# Mutating a nanobody against a tobacco glutathione S-transferase

The target was the GST C-terminal domain of a probable glutathione S-transferase from Nicotiana tabacum.

Target sequence: DPYDRALARFWSKFLGDKVAAVVNTFFRKGEEQEKGKEEVYEMLKVLDNELKDKKFFVGDKFGFADIAANLVGFWLGVFEEGYGVVLVTSEKFPNFSRWRDEYINCSQVKESLPSRDELLAFFRARF

Starting nanobody, numbered sequentially rather than by an antibody scheme: QVQLQESGGGSVQPGGSLTLSCAASGYIGDMLESGWFRQAPGKENEGVAAIKFELGDTTYADSVKGRFTISRDNAKDTVYLRMNSLKPEDTAIYYCASFVIPDENDLLSLYWGQGTQVTVSS

Here is the predicted structure of the unmutated complex.
């Protein structure tokens, strides 16, 4: 479906442009870190509004836009838990939180993602 | 394809020193964080030391603090683990891991090396 493909391409681009903000949030300090947090919060607001009446980004079915959301569906949570930072709560971002729970449990995602436990061992249990 | 290659392992007597190297290749962008991990026979993998490249922050397991130093050679994309005052309990396979900024089409990724043996025999 051309509309679904265009929507998937838009969200892929939007999320791709936010990699630097996520990196700054978890891997920098000071002003760059605070700016990264602000950009991540603004990103989450946009995603939460988009998911208000949708199970997935392109409607009721898991699709390419959801696969492209690996940054926020998987890595953001790993970094939050690994570094002990809370950015996402269901009080602030209820629709995004619900979508993230669905994302992690999708078979298409589980088969292609690295082990969360191995990643947390890298970031958290180093010590 | 990102590849990590450890070297510098070997056998040493208690109290000795070794320096491990982890050379990274095949990536576009920068390493964000690297770490050394070890697995002794019959034990789980444990973290030893880590370095965040932009911040320069280092962290160490309590069992190695004061004896081990992690560092980076930015010119060669190599991470080092200098191990002094080695003890028999440091005997393990040592692995490096690096968290890398993806290229324009890939997501963030964690890569592991194949490991290098360190043996401290009494």
């Amino acid at each position: 479906d051309p509309y679904d493909r265009a929507l998937a391409r838009f969200w892929s681009k939007f999320l791709g442009d936010k990699v630097a903000a996520v990196v700054n949030t978890f891997f920098r300090k000071g002003e760059e870190q605070e700016k990264g947090k602000e950009e991540v919060y603004e990103m989450l607001k946009v995603l939460d509004n988009e998911l208000k009446d949708k199970k997935f980004f392109v409607g009721d079915k898991f699709g390419f836009a959801d696969i492209a959301a690996n940054l926020v569906g998987f890595w953001l949570g790993v970094f939050e838990e690994g570094y002990g930072v809370v950015l996402v709560t269901s009080e602030k971002f209820p629709n995004f939180s619900r979508w993230r729970d669905e994302y992690i449990n999708c078979s298409q995602v589980k088969e292609s993602l690295p082990s969360r436990d191995e990643l947390l061992a890298f970031f958290r249990a180093r010590f | 394809q990102v590849q990590l290659q450890e070297s510098g392992g070997g056998s040493v007597q208690p109290g000795g020193s070794l320096t491990l190297s982890c050379a990274a290749s095949g990536y576009i962008g920068d390493m964000l964080e690297s770490g050394w991990f070890r697995q002794a026979p019959g034990k789980e993998n444990e973290g030893v030391a880590a370095i965040k490249f932009e911040l320069g922050d280092t962290t160490y397991a309590d069992s190695v603090k004061g004896r081990f130093t992690i560092s980076r050679d930015n010119a060669k994309d190599t991470v080092y683990l200098r191990m002094n005052s080695l003890k028999p309990e440091d005997t393990a396979i040592y692995y490096c891991a690096s968290f890398v900024i993806p290229d324009e089409n890939d997501l963030l990724s964690l890569y592991w090396g194949q490991g290098t043996q360190v043996t401290v025999s009494s």

All structures and binding outcomes here were predicted by a model, and none was measured in an experiment.

## Trial 1: E33R, G35Y and F99Y

In the binder's CDR1, E33 hydrogen-bonded to target Y83, touched F122 and formed a salt bridge with R126, while G35 grazed target F122. In CDR3, F99 sat among the target's F27, W75, F79, F122 and F123. They became arginine, tyrosine and tyrosine, respectively.

The variant came out behind in the prediction, so the starting design remained the reference. The model could not place it confidently. Arginine may have repelled target R126, or the tyrosines may have crowded the aromatic patch.

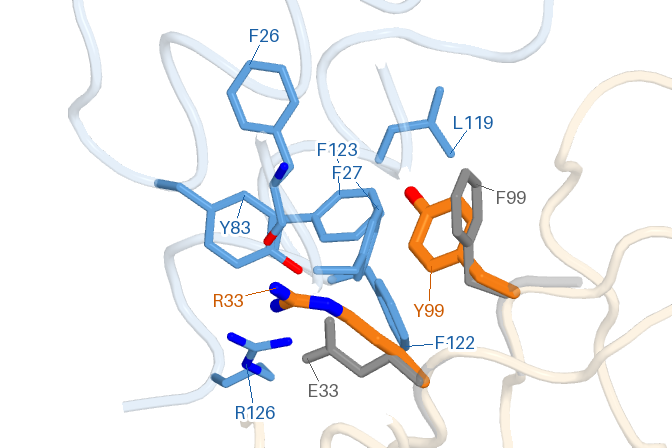
E33R and F99Y laid onto the reference pose near target F27, Y83, F122 and R126, with old side chains gray, new ones orange and target residues blue. Each close-up shows one of several predicted models, with close polar atoms joined by dashes; a bond that most other predictions lack is treated as absent in the text.

## Trial 2: E33Y and D57W

Aromatic rings replaced two binder acids: E33, which paired with target R126, and D57 in CDR2, which paired with target K29.

Predicted affinity decreased, and the mutations were dropped. With no reliable pose to inspect, the loss of charge pairing was only a possible explanation.

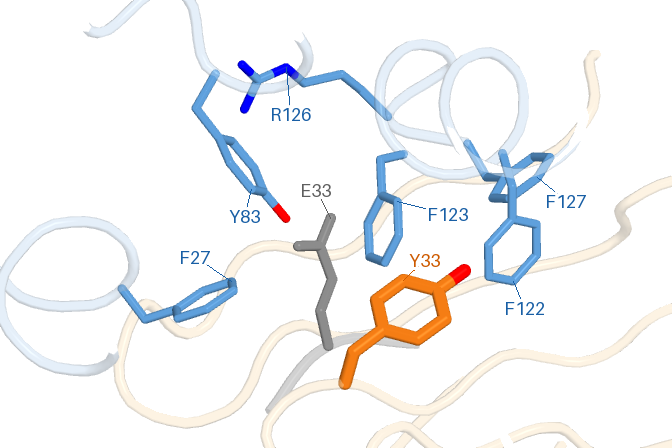
E33Y beside target Y83, F122, F123 and R126.

## Trial 3: I101Y and D106Y

The binder's I101 and D106, both in CDR3 and neither in consistent contact with the target, became tyrosines.

The modelled interface improved, and this variant became the reference. Y101 reached the target's helical V19 and V23, while Y106 found no lasting partner. Elsewhere, binder D30 gained a salt bridge to target R28, E33 lost its bridge to target R126, and L107 left target N70. The longer reach of Y101 plausibly covered more hydrophobic surface, though the mutations were not tested separately.

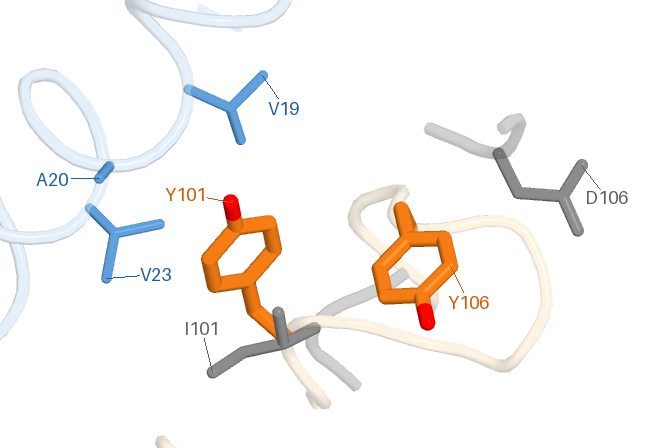
I101Y and D106Y, shown with target V19, A20 and V23.

## Trial 4: K52F and T59L

In the binder's CDR2, K52 lay against target Y83, and T59 against target A125, R126 and F127. Both received hydrophobic replacements.

By the model, the variant was much less likely to bind, and it was set aside. No dependable pose emerged. A rigid phenylalanine may have fitted poorly where flexible lysine had lain, but the leucine could also have contributed.

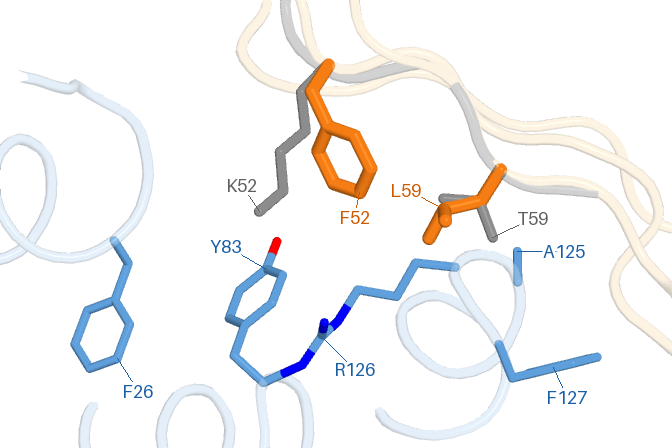
K52F and T59L laid onto the reference pose near target F26, Y83, R126 and F127.

## Trial 5: L32D, E33D and G35A

These mutations all fell in CDR1. L32 touched target V23 and F27, E33 hydrogen-bonded to target Y83 and leaned on F122, and G35 just brushed that same ring.

Predicted affinity decreased sharply, leaving the reference unchanged. The variant's placement was uncertain. An aspartate at 32 would put a charge against nonpolar surface, and one at 33 might be too short to reach target Y83.

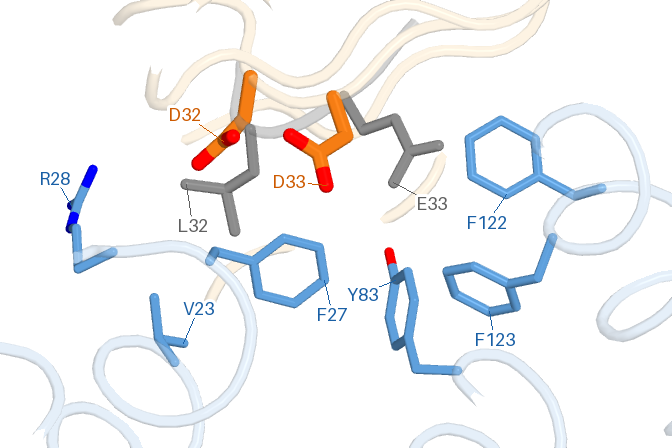
L32D and E33D laid onto the reference pose near target V23, F27, Y83 and F122.

## Trial 6: E54Q, T59I and A97N

Binder E54 in CDR2 formed a salt bridge with target R28 but also sat near the like-charged target E32. T59 touched target A125, R126 and F127, and A97 in CDR3 met target F122.

Together the mutations were predicted to destabilize the complex, and none was kept. Q54 held target R28 through a hydrogen bond and packing, I59 touched only target F127, and N97 stayed on target F122. Reduced contact at 59, or a polar amide against a ring at 97, may have outweighed any relief of repulsion.

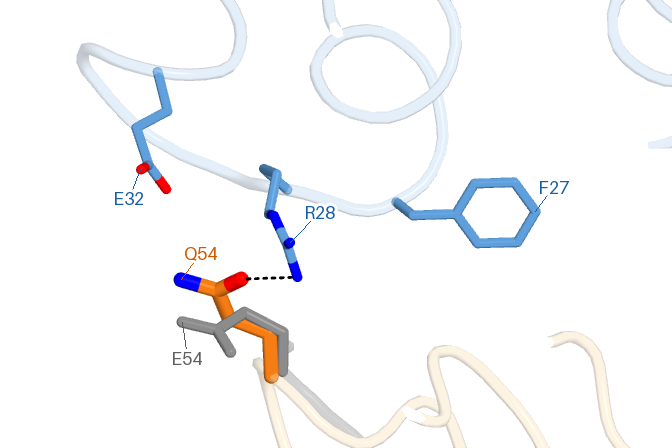
E54Q with target F27, R28 and E32.

## Trial 7: L55V and L108F

One binder leucine shrank and another became aromatic. L55 in CDR2 rested on the target's R28 and K29 loop, and L108 in CDR3 on its helical W75 and F79.

This pair came out far ahead in the prediction and entered the reference. V55 kept the same partners, while F108 added target V23. Binder L107 gained target V19 and L71, and A50 gained target R126, although D30 lost its salt bridge and T59 left target F127. The phenyl ring probably filled the hydrophobic space between helices better, though V55 may have helped too.

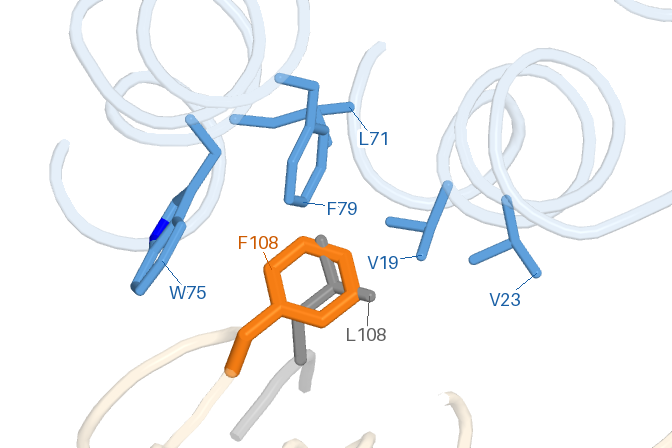
L108F among target V19, V23, L71, W75 and F79.

## Trial 8: M31T, E54L and L107D

Binder M31 in CDR1 had no regular target partner. E54 still paired with target R28 close to target E32, and L107 in CDR3 lay on target V19, L71 and W75.

Predicted affinity increased, and all three mutations were carried forward. L54 nestled against target F27 and R28, T31 remained uninvolved, and D107 only skimmed target W75. Binder F108 picked up target L71, and T59 regained target F127. Leucine at 54 may have repaid the lost salt bridge by removing repulsion and adding nonpolar contact, while F108 perhaps covered for L107.

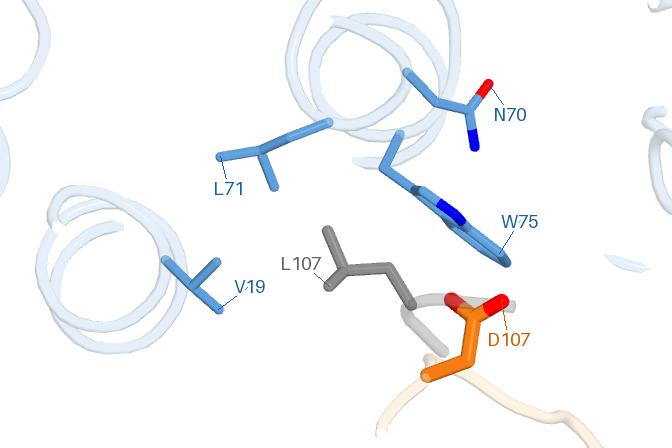
L107D near target V19, N70, L71 and W75.

## Trial 9: L32V and A97Q

The binder's L32, which touched target F27, was shortened, and A97, which touched target F122, was lengthened.

The modelled interface deteriorated, and the reference stood. Both new residues kept those partners, but binder K52 lost a hydrogen bond to the backbone of target F26. The direct contacts did not explain the result, though the lost bond suggested a shift in seating.

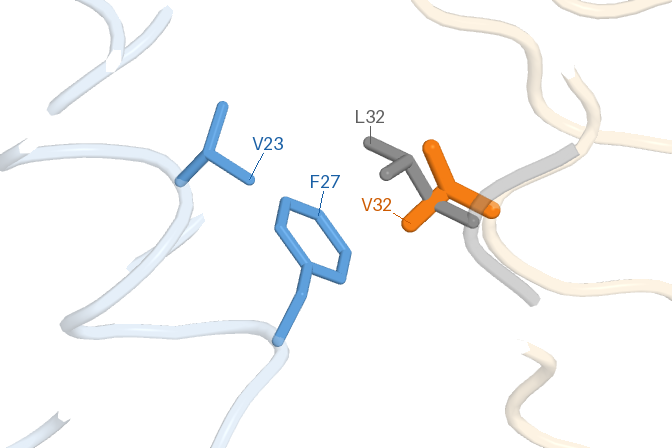
L32V with target V23 and F27.

## Trial 10: E33Y and V55Y

Tyrosines replaced binder E33, which hydrogen-bonded to target Y83 and touched F122, and binder V55, which lay on target R28 and K29.

The variant fell far behind in the prediction and was discarded. Y33 touched target F122 and F123 but lacked the Y83 bond. Y55 added a hydrogen bond to target E32, and T59 one to the target's R126 backbone. However, binder K52 lost target F26 and Y83, and D57 stopped packing against target K29. The new contacts apparently could not make up for the disruption around Y83.

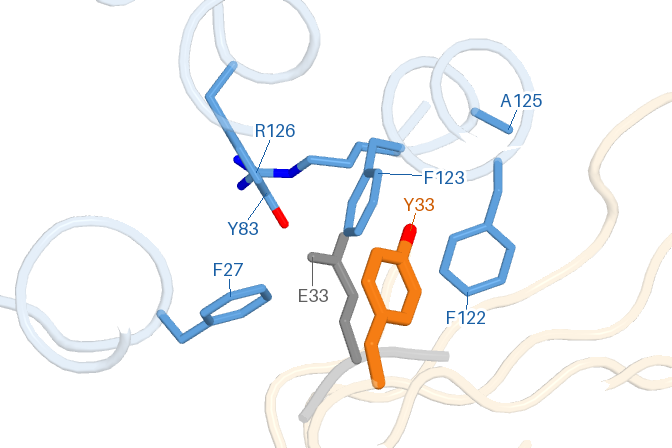
E33Y with target F27, Y83, F122, F123 and R126.

## Trial 11: A50L and F108Y

Binder A50 in CDR2, next to target F127, grew into leucine. F108, surrounded by target V23, L71, W75 and F79, acquired a hydroxyl group.

The model made this variant less likely to bind, so the reference held. L50 still met target F127, while Y108 lost target V23. The hydroxyl may have suited this nonpolar site poorly, although the extra bulk at 50 could not be excluded.

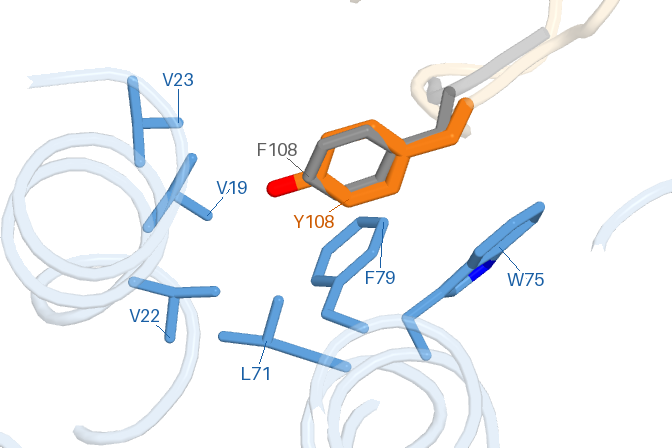
F108Y among target V23, L71, W75 and F79.

## Trial 12: G35D, A50E and F108V

Acids replaced binder G35, at the edge of target F122, and A50, against target F127. Valine replaced F108, which spanned target V23, L71, W75 and F79.

These mutations were predicted to destabilize the complex greatly and were not retained. D35 touched target F122, E50 formed a salt bridge with target R126, and D107 hydrogen-bonded to target N70. V108 made a backbone hydrogen bond to target W75 but no longer reached V23 or L71. Binder E33 also lost target F122, and K52 lost target F26 and Y83. The added polar bonds seemed a poor trade for that packing.

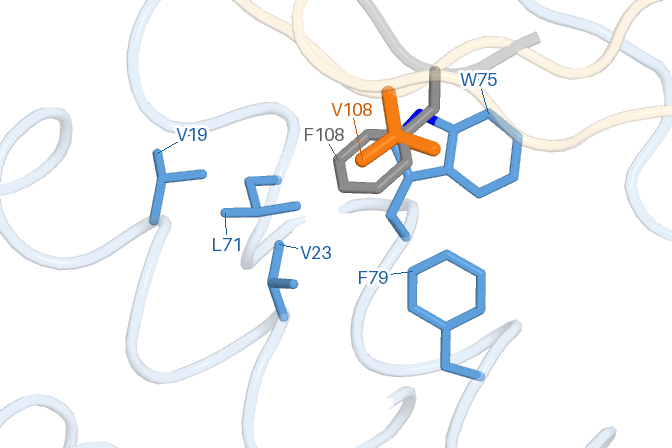
F108V with target V19, V23, L71, W75 and F79.

## Trial 13: F99G and F108M

Two CDR3 rings were replaced. F99 contacted target F27, W75, F79, F122 and F123, and F108 contacted target V23, L71, W75 and F79.

Predicted affinity dropped steeply, and the reference kept both rings. G99 scarcely reached target F122, while M108 exchanged target V23 and L71 for F123. Binder L32 and Y101 gained target V23, and P102 gained target V19. Glycine probably left a cavity in the aromatic cluster that these adjustments could not fill.

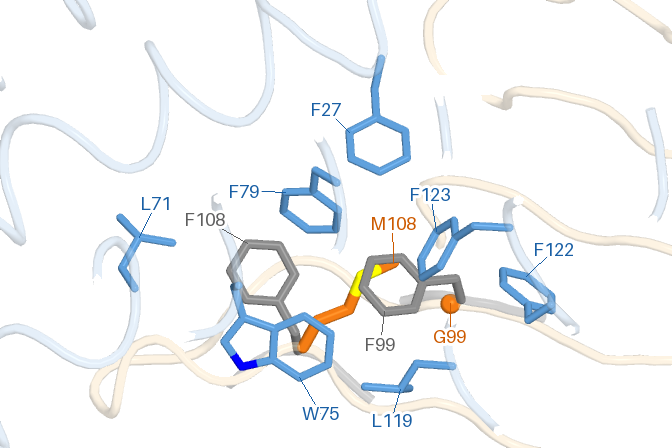
F99G and F108M amid target F27, W75, F79, F122 and F123.

## Trial 14: S34A and L110T

Binder S34 in CDR1 made only glancing contact with target F122, whereas L110 in CDR3 lay along the target helix at E118, L119 and F122.

With alanine and threonine in their places, the modelled interface deteriorated markedly, and neither was adopted. A34 had no stable contact, and T110 retained only target F122. Binder W112 lost its hydrogen bond to target E118 and E33 left target F122, though Y106 gained target G16. The smaller, more polar residue at 110 seemed the likelier cause.

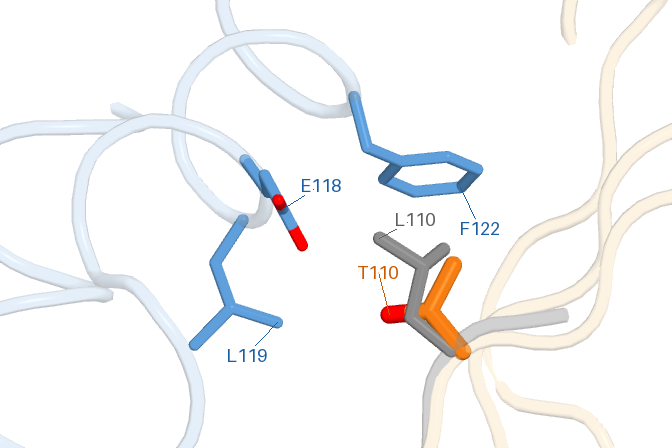
L110T beside target E118, L119 and F122.

## Trial 15: A50L, F108M and L110S

In the reference, binder A50 touched target F127, F108 sat among target V23, L71, W75 and F79, and L110 covered target E118, L119 and F122.

The variant came out far behind in the prediction and was dropped. L50 moved to target R126, M108 kept only target W75 and F79, and S110 made no sustained contact. Binder K52 and W112 lost their hydrogen bonds to the target. New contacts with target G16, V23 and N70 apparently could not offset the thinner hydrophobic packing of CDR3.

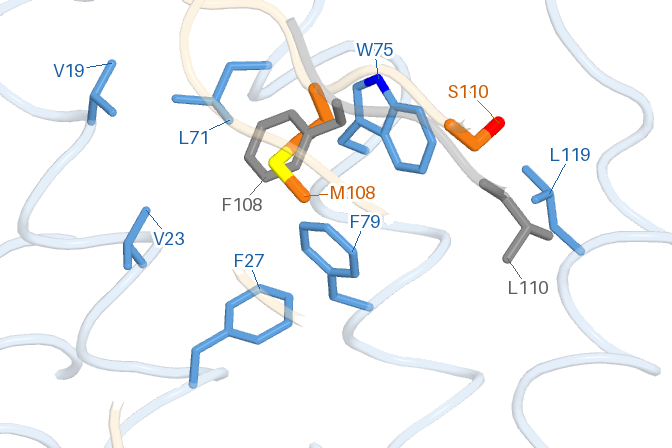
F108M and L110S with target V23, L71, W75, F79 and L119.

## The final design and what the target wants

The best design was the one from trial 8, carrying M31T, E54L, L55V, I101Y, D106Y, L107D and L108F. It came out far ahead of the start in the prediction, with a confidently modelled interface.

Final sequence: QVQLQESGGGSVQPGGSLTLSCAASGYIGDTLESGWFRQAPGKENEGVAAIKFLVGDTTYADSVKGRFTISRDNAKDTVYLRMNSLKPEDTAIYYCASFVYPDENYDFSLYWGQGTQVTVSS

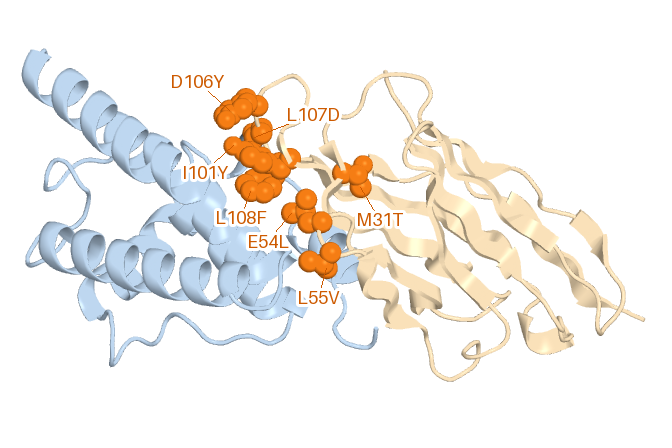
The whole final complex, with the target pale blue, the binder pale orange and side chains that differ from the start as orange spheres.

The predictions favored large hydrophobic CDR3 side chains against the target's helices. Binder F99 sat in the aromatic cluster, F108 bridged target V23, L71, W75 and F79, L110 covered target L119 and F122, and Y101 reached target V19. At 108, designs with phenylalanine beat those with leucine, tyrosine, valine or methionine. The binder's framework F37 and W112 added further contact with target F122.

Around that core, the favored design kept specific polar links: E33 to target Y83, K52 to the target's F26 backbone, D57 to target K29 and W112 to target E118. It set nonpolar L32, L54 and V55 along the target's F27 to K29 stretch, and kept binder positions 35, 50 and 97 small.

The predictions disfavored variants that shrank binder positions 99, 108 or 110, replaced E33 or K52, or put a charge at 32, and new polar bonds did not rescue variants that lost core packing. Because every trial combined mutations, these preferences for individual positions remain inferences.